The surface this binder covers is a patch of strands and loops on a carbohydrate binding domain-containing protein from Actinomadura. Aromatic and aliphatic side chains lie there beside a few acidic ones.

Target sequence: MTLAVLVAAGTVSGTGAAAMADQAPSEMLSNGTFDTGSNPWYGNDADISVTDGELEASVPSGGFGELPGGVVNPWDRSVVYPGLSFTGYQLYKLSFDARATRDVTIDASVYTYEGLYIPYWEHPIELGTSTRHFEVPVAVYATASDRRLGFQLGTDGPSYRMYLDNVSLTPVQDD

The binder is a helical miniprotein of 74 residues: MKSFEELWEKILNGEDLSEEEIEEFISYISGDAFLEELREALGDNDDSFSDEEKKHIHKMFRKISKFNLKKILR

Modelled complex:
Amino acid sequence: MTLAVLVAAGTVSGTGAAAMADQAPSEMLSNGTFDTGSNPWYGNDADISVTDGELEASVPSGGFGELPGGVVNPWDRSVVYPGLSFTGYQLYKLSFDARATRDVTIDASVYTYEGLYIPYWEHPIELGTSTRHFEVPVAVYATASDRRLGFQLGTDGPSYRMYLDNVSLTPVQDD
Amino acid sequence: MKSFEELWEKILNGEDLSEEEIEEFISYISGDAFLEELREALGDNDDSFSDEEKKHIHKMFRKISKFNLKKILR
Repeated sequence: MTLAVLVAAGTVSGTGAAAMADQAPSEMLSNGTFDTGSNPWYGNDADISVTDGELEASVPSGGFGELPGGVVNPWDRSVVYPGLSFTGYQLYKLSFDARATRDVTIDASVYTYEGLYIPYWEHPIELGTSTRHFEVPVAVYATASDRRLGFQLGTDGPSYRMYLDNVSLTPVQDD
Repeated sequence: MKSFEELWEKILNGEDLSEEEIEEFISYISGDAFLEELREALGDNDDSFSDEEKKHIHKMFRKISKFNLKKILR
């Protein structure tokens, strides 16, 4: 065995990659670029499709559980990535590119649904009609498995479309 | 220190929790027992809470999310 062979076999490329091998941030999401269709992403009362490498969500007006006077729950319409595990007090970074066909505020959340919407983390996202890049910190209050990442799209306004691409969720390393 | 039941009743009624009360509530809901009790209470029935109560619960969980994130980022 030569030193060059050992280095190639035992050393990762780049200093940052080598430093992260054991505890490296890893991508928690598959198919956040939508290169292979929409799976495992799904829509909840919002039709989703993939065109030109973007997820499109068609969001009807209103929601199912509205109070008199037009109250609409954001989670009545959603785009969801299921089956995630989080460590409590661990900081994560969620990043994505998004726009909508009108100005709209949506929620990004880590949540479960047990007949009741239970967010572990929730953050408002202000969308415009031009694609923007978003980076938001994520932290949950408890270690948990089988959680969902959701974009909660329900509004009391008219129907719209939301476009999503380049979604990434990674733990933040403390150096 | 307040019990889970006292804090939960405050939330359902739309009462604010202090930061100390939020920390106490987080300690109760961080365990697996909270979700198990919620599943048993709700089953498949989404009528266990009124629309007003659901609104109060959501508002509090959003507040908890902000509180927890601020604490971690300090």

All structures and binding outcomes here are computed, so experiments might tell a different story. Each design makes replacements in the parent sequence, meaning the best binder so far, and is compared with it.

Problem: What follows from L to N at position 35, in helix 3, and I to F at position 72, in helix 4?

Solution: The design comes out behind in the prediction. Binder L35 only grazes the target, whereas N35 hydrogen bonds to target Y120, and F72 reaches beyond target Y89 to Q90, L91 and A139. Meanwhile, binder H58 and S65 lose contacts with target E122. These mixed changes do not clearly explain the result.

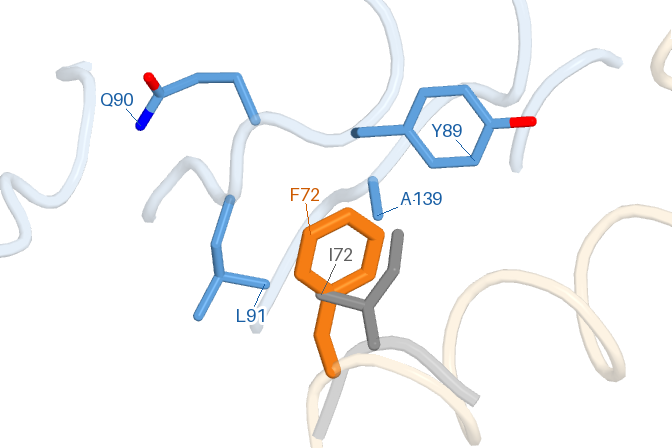
I to F at position 72 near target Y89, Q90, L91 and A139, with the old side chain gray, the new orange and the target residues blue. The close-ups each come from a single predicted structure, whose polar contacts are dashed; a bond that most other predictions lack is treated as absent in the text.

Problem: How does the binder fare with I to M at position 26, I to L at 72 and L to D at 73?

Solution: It falls far behind in the prediction, with no reliable placement on the target. In the parent sequence, I26 brushes target Y141, while I72 and L73 rest on target Y89 and L91. A charged aspartate plausibly suits that greasy patch poorly.

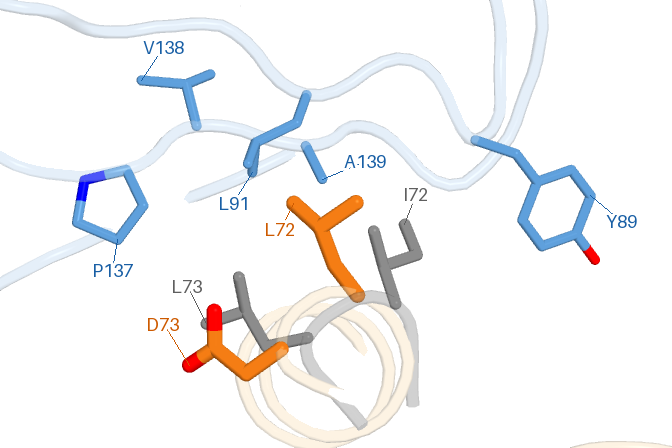
I to L at position 72 and L to D at 73, overlaid on the parent pose near target Y89 and L91.

Problem: What about I to V at position 29, R to A at 39 and L to T at 73?

Solution: The prediction puts this design far behind and leaves its pose uncertain. Each replacement shortens an interface side chain. Binder I29 and L73 normally cover target Y141 and L91, and alanine cannot keep the salt bridge from binder R39 to target E114.

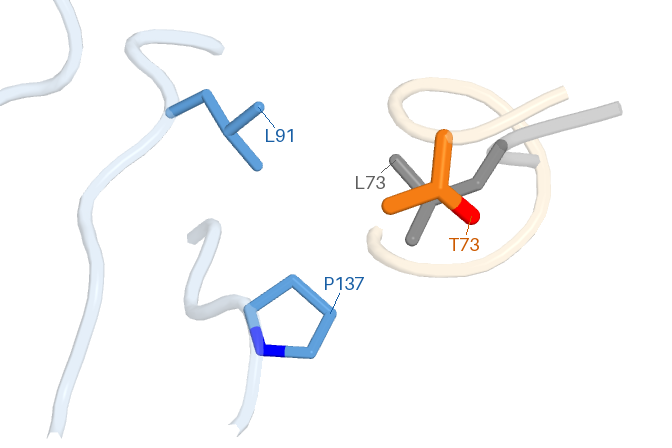
L to T at position 73, beside target L91 and P137.

Problem: Do L to I at position 35 and I to V at 64 change anything?

Solution: The design comes out about level in the prediction, and the parent sequence stays. Binder position 35 still skims the target, and V64 meets target Y141 as isoleucine does. Both sites seem to tolerate a similar hydrophobic side chain.

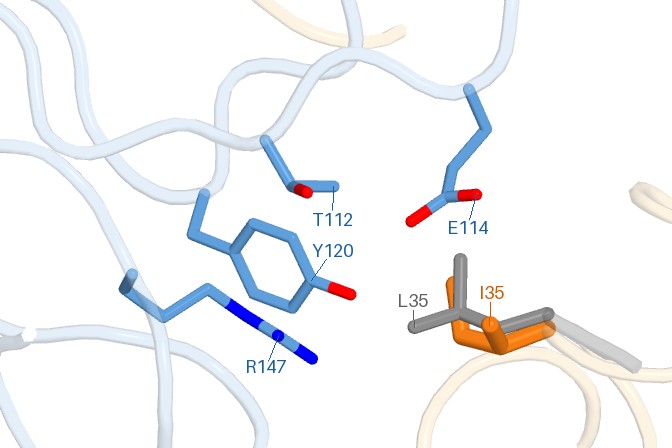
L to I at position 35, with target T112, E114, Y120 and R147.

Problem: What happens with S to W at position 30, in helix 2, and R to K at 39?

Solution: This pair comes out behind in the prediction, without a dependable pose. Binder S30 hydrogen bonds to the backbone of target Y141, where a bulky tryptophan may not fit. Lysine keeps the charge of binder R39 but has less reach toward target E114.

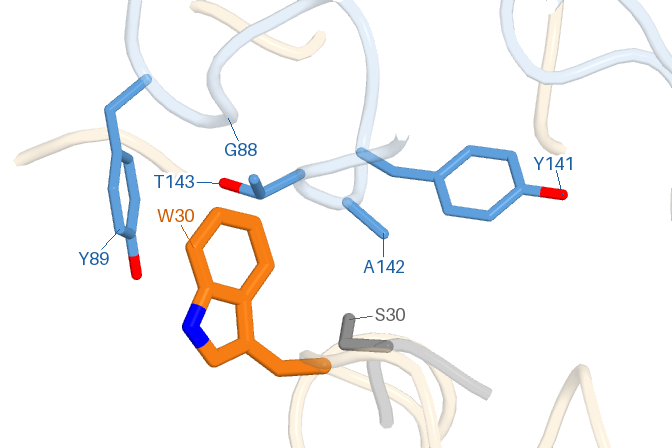
S to W at position 30, near target Y141, A142 and T143.

Problem: How do R to K at position 39, I to L at 57 and F to V at 61 compare?

Solution: They land far behind in the prediction, and no clear binding arrangement emerges. Binder F61 lies across target I118, P119 and Y141, so valine probably leaves a gap. Disturbed contacts from binder R39 and I57 to target E114 and L116 could also contribute.

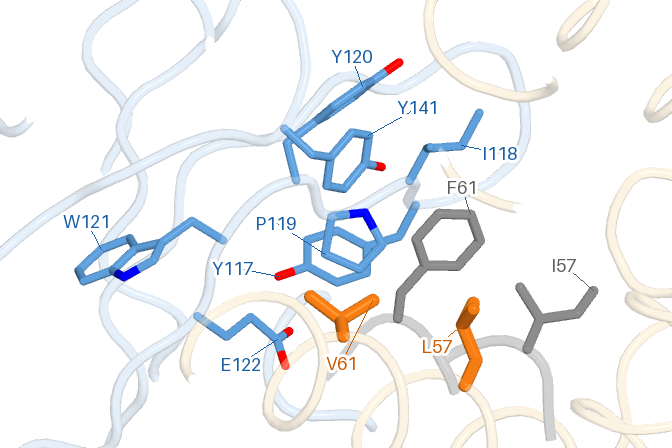
F to V at position 61 and I to L at 57, near target I118, P119 and Y141.

Problem: Where do I to Y at position 29, K to L at 54 and L to W at 69 lead?

Solution: The design is far behind in the prediction, its placement unresolved. Binder I29 and L69 already sit against target Y141 and P137, so large rings might crowd those sites. Binder K54 has only a glancing contact with target L116 to lose.

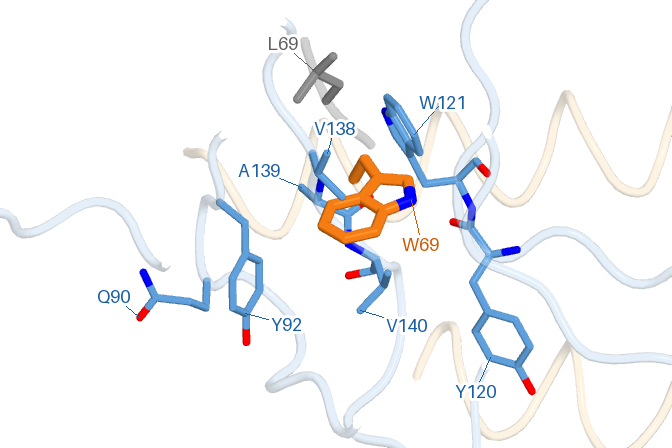
L to W at position 69, overlaid on the parent pose near target W121, V138 and A139.

Problem: What is the effect of D to Y at position 51, R to N at 62 and L to Q at 69, all in helix 4?

Solution: The result trails far behind in the prediction, with no trustworthy pose. Binder D51 has no lasting target contact, but R62 forms salt bridges with target D107 and E122 that neutral asparagine cannot. Glutamine also brings a polar group toward target P137. Either change could be costly.

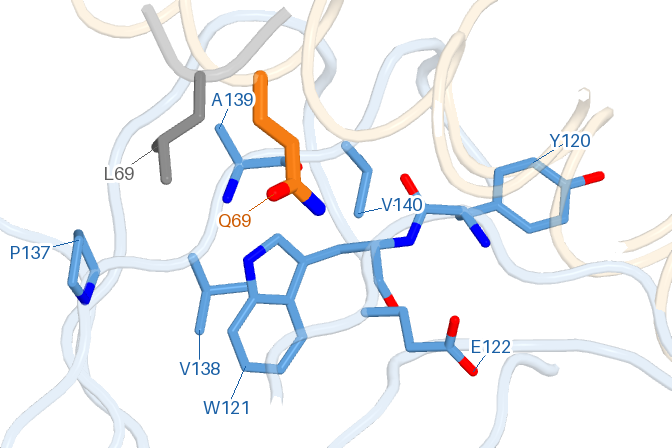
L to Q at position 69, superimposed on the parent pose near target W121 and P137.

Problem: What comes of I to K at position 72 and L to K at 73?

Solution: In the prediction, the design comes out far behind and finds no settled position. Charged side chains replace the hydrophobic cover on target Y89 and L91, which suggests that this end of helix 4 needs nonpolar character.

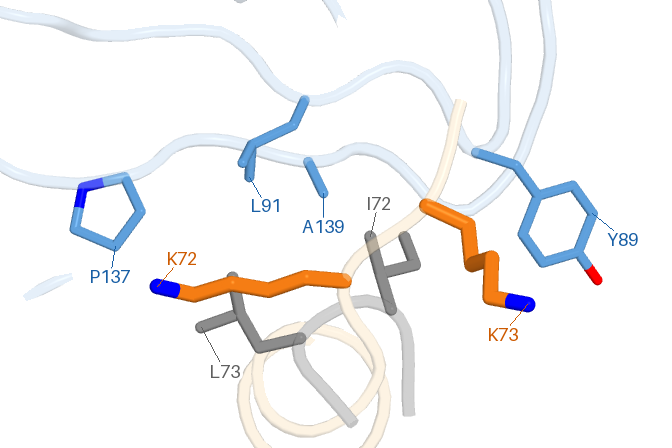
I to K at position 72 and L to K at 73, overlaid on the parent pose beside target Y89 and L91.

Problem: How about R to K at position 62 with N to Y at 68?

Solution: The pair finishes far behind in the prediction, and its contacts cannot be read reliably. Lysine may bridge target D107 and E122 less well than arginine. Tyrosine replaces an asparagine that hydrogen bonds to the backbone of target V140 and touches Y141. Their effects cannot be separated.

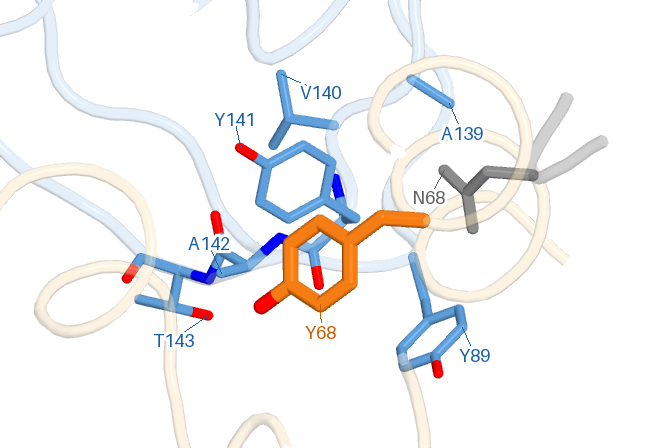
N to Y at position 68, placed on the parent pose near target Y89, V140 and Y141.

Problem: What do E to Q at position 53, S to A at 65 and N to F at 68 produce?

Solution: This design comes out far ahead in the prediction and becomes the parent sequence. Binder F68 trades the hydrogen bond to target V140 for packing across Y89, A139, V140 and Y141. Binder A65 rests on target Y120, giving up serine's contacts with target W121 and E122, while binder Q53 makes no steady contact. Binder H58 shifts from target E122 toward L116 and the Y117 backbone, and binder F61 leaves target Y141. Burying more hydrophobic surface is a likely benefit, though no replacement is tested alone.

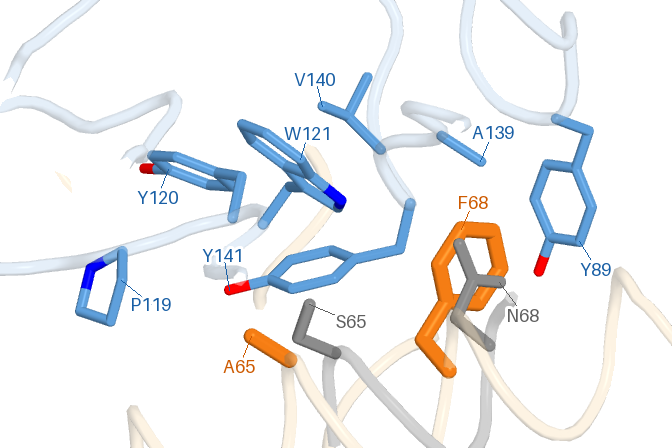
N to F at position 68 and S to A at 65, with target Y89, Y120, V140 and Y141.

Problem: What follows from L to M at position 69 and I to F at 72?

Solution: The design moves ahead in the prediction, and both replacements are kept. Binder L69 touches target W121 in the parent sequence, and flexible methionine extends to target P137, V138 and A139. Binder F72 adds target L91 to Y89 and A139. Together they appear to fill this nonpolar surface more fully.

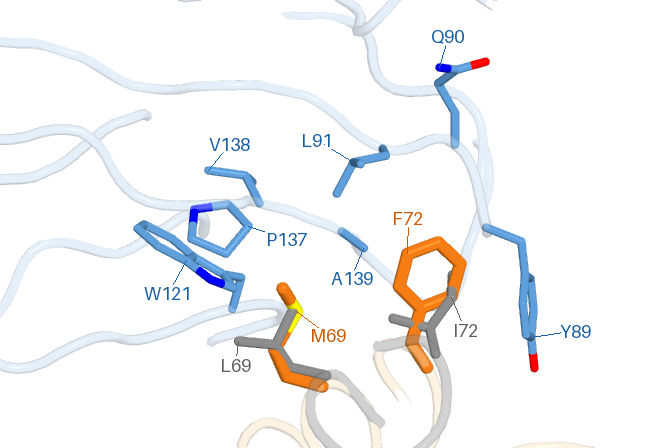
L to M at position 69 and I to F at 72, with target Y89, L91, W121 and P137.

Problem: How does the binder respond to I to L at position 26, K to V at 54 and F to M at 61?

Solution: It drops far behind in the prediction, lacking a convincing pose. In the parent sequence, I26 meets target Y141, K54 meets target L116, and F61 covers target I118 and P119. All the new residues are hydrophobic, so shape may matter as much as greasiness.

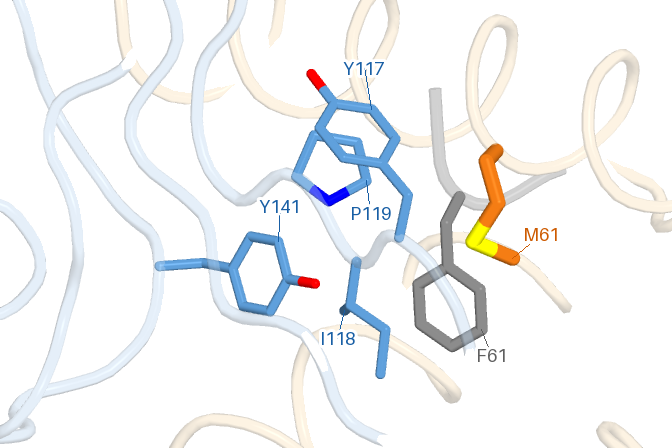
F to M at position 61, overlaid on the parent pose near target I118 and P119.

Problem: What about H to Q at position 58, F to M at 61 and A to S at 65?

Solution: The prediction places this design behind. Binder M61 and S65 keep their predecessors' partners, but Q58 holds target W75 and L116 while losing Y117, including the backbone hydrogen bond. Binder R62 also leaves target Y117, and binder L38 leaves target L116. A looser fit along this stretch may be responsible.

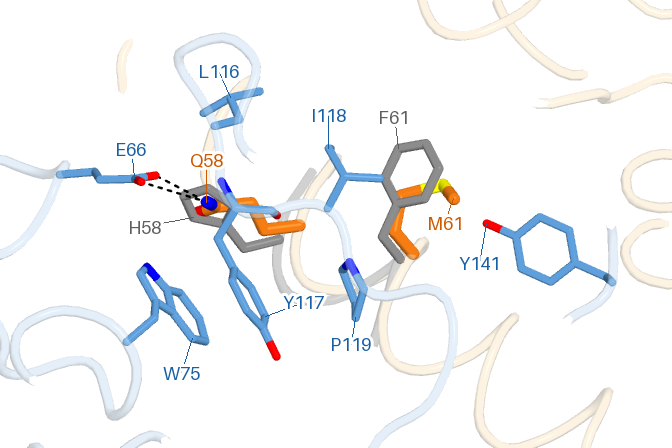
H to Q at position 58 and F to M at 61, near target W75, L116, Y117 and I118.

Problem: Where do L to F at position 35, F to W at 68 and F to I at 72 lead?

Solution: They come out far behind in the prediction, with the pose in doubt. Tryptophan may be too large for the site of binder F68 by target Y89 and Y141, and isoleucine may lose target L91. Phenylalanine also adds bulk where binder L35 meets target T112.

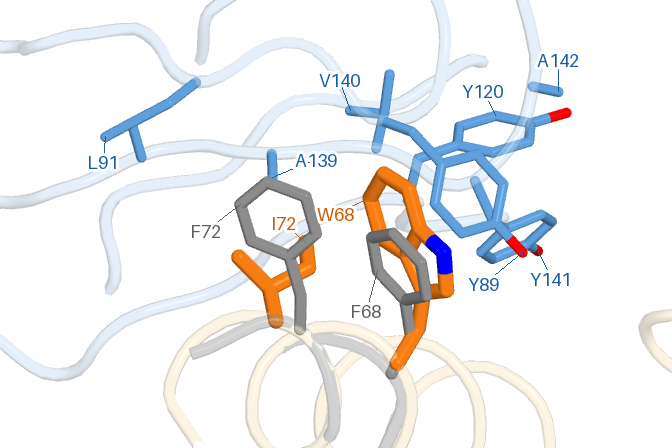
F to W at position 68 and F to I at 72, superimposed on the parent pose near target Y89, L91 and Y141.

Problem: What happens with F to G at position 34, L to N at 35 and H to Q at 58?

Solution: The design comes out ahead in the prediction, and all three replacements carry forward. Binder position 34 has no steady target contact before or after. Binder N35 exchanges packing on target T112 for a hydrogen bond to the T143 backbone. Binder Q58 keeps histidine's contacts with target W75, L116 and Y117, including the backbone bond. Binder L42 gains target I118, although binder S30 loses its hydrogen bond and R39 its salt bridge. Since N35 and Q58 each appear in a design that falls behind, their value probably depends on the surrounding sequence.

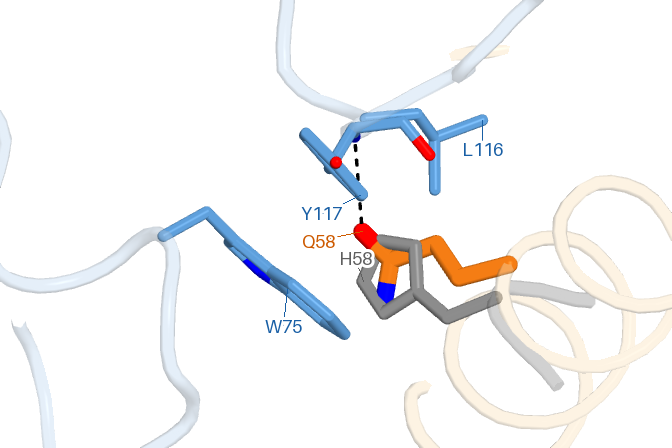
H to Q at position 58, with target W75, L116 and Y117.

This design is the best overall, far ahead of the start in the prediction and with a confidently modelled interface: MKSFEELWEKILNGEDLSEEEIEEFISYISGDAGNEELREALGDNDDSFSDEQKKHIQKMFRKIAKFFMKKFLR

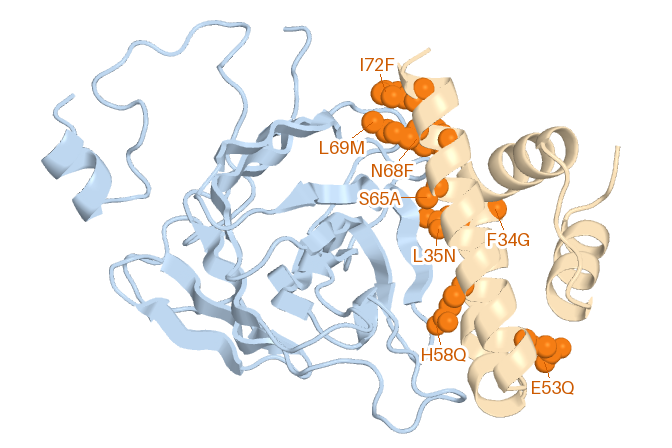
The final complex, with the target pale blue, the binder pale orange and side chains that differ from the start as orange spheres.

For this target, the predictions favor a hydrophobic face on binder helix 4. Phenylalanines at 68 and 72 cover the area around target Y89 and A139, methionine at 69 spans target W121 and P137, and leucine at 73 adjoins them. A small alanine at 65 meets target Y120, and phenylalanine at 61 covers target I118 and P119. Aliphatic binder residues at 26, 29 and 64 surround target Y141.

The favored polar contacts are arginine at 62 against target D107 and E122, and hydrogen bonds from positions 58 and 35 to the target backbone. The predictions disfavor designs with charges at 72 or 73, smaller side chains at 61 or 62, or tryptophan at 30, 68 or 69, although each warning comes from replacements made in combination.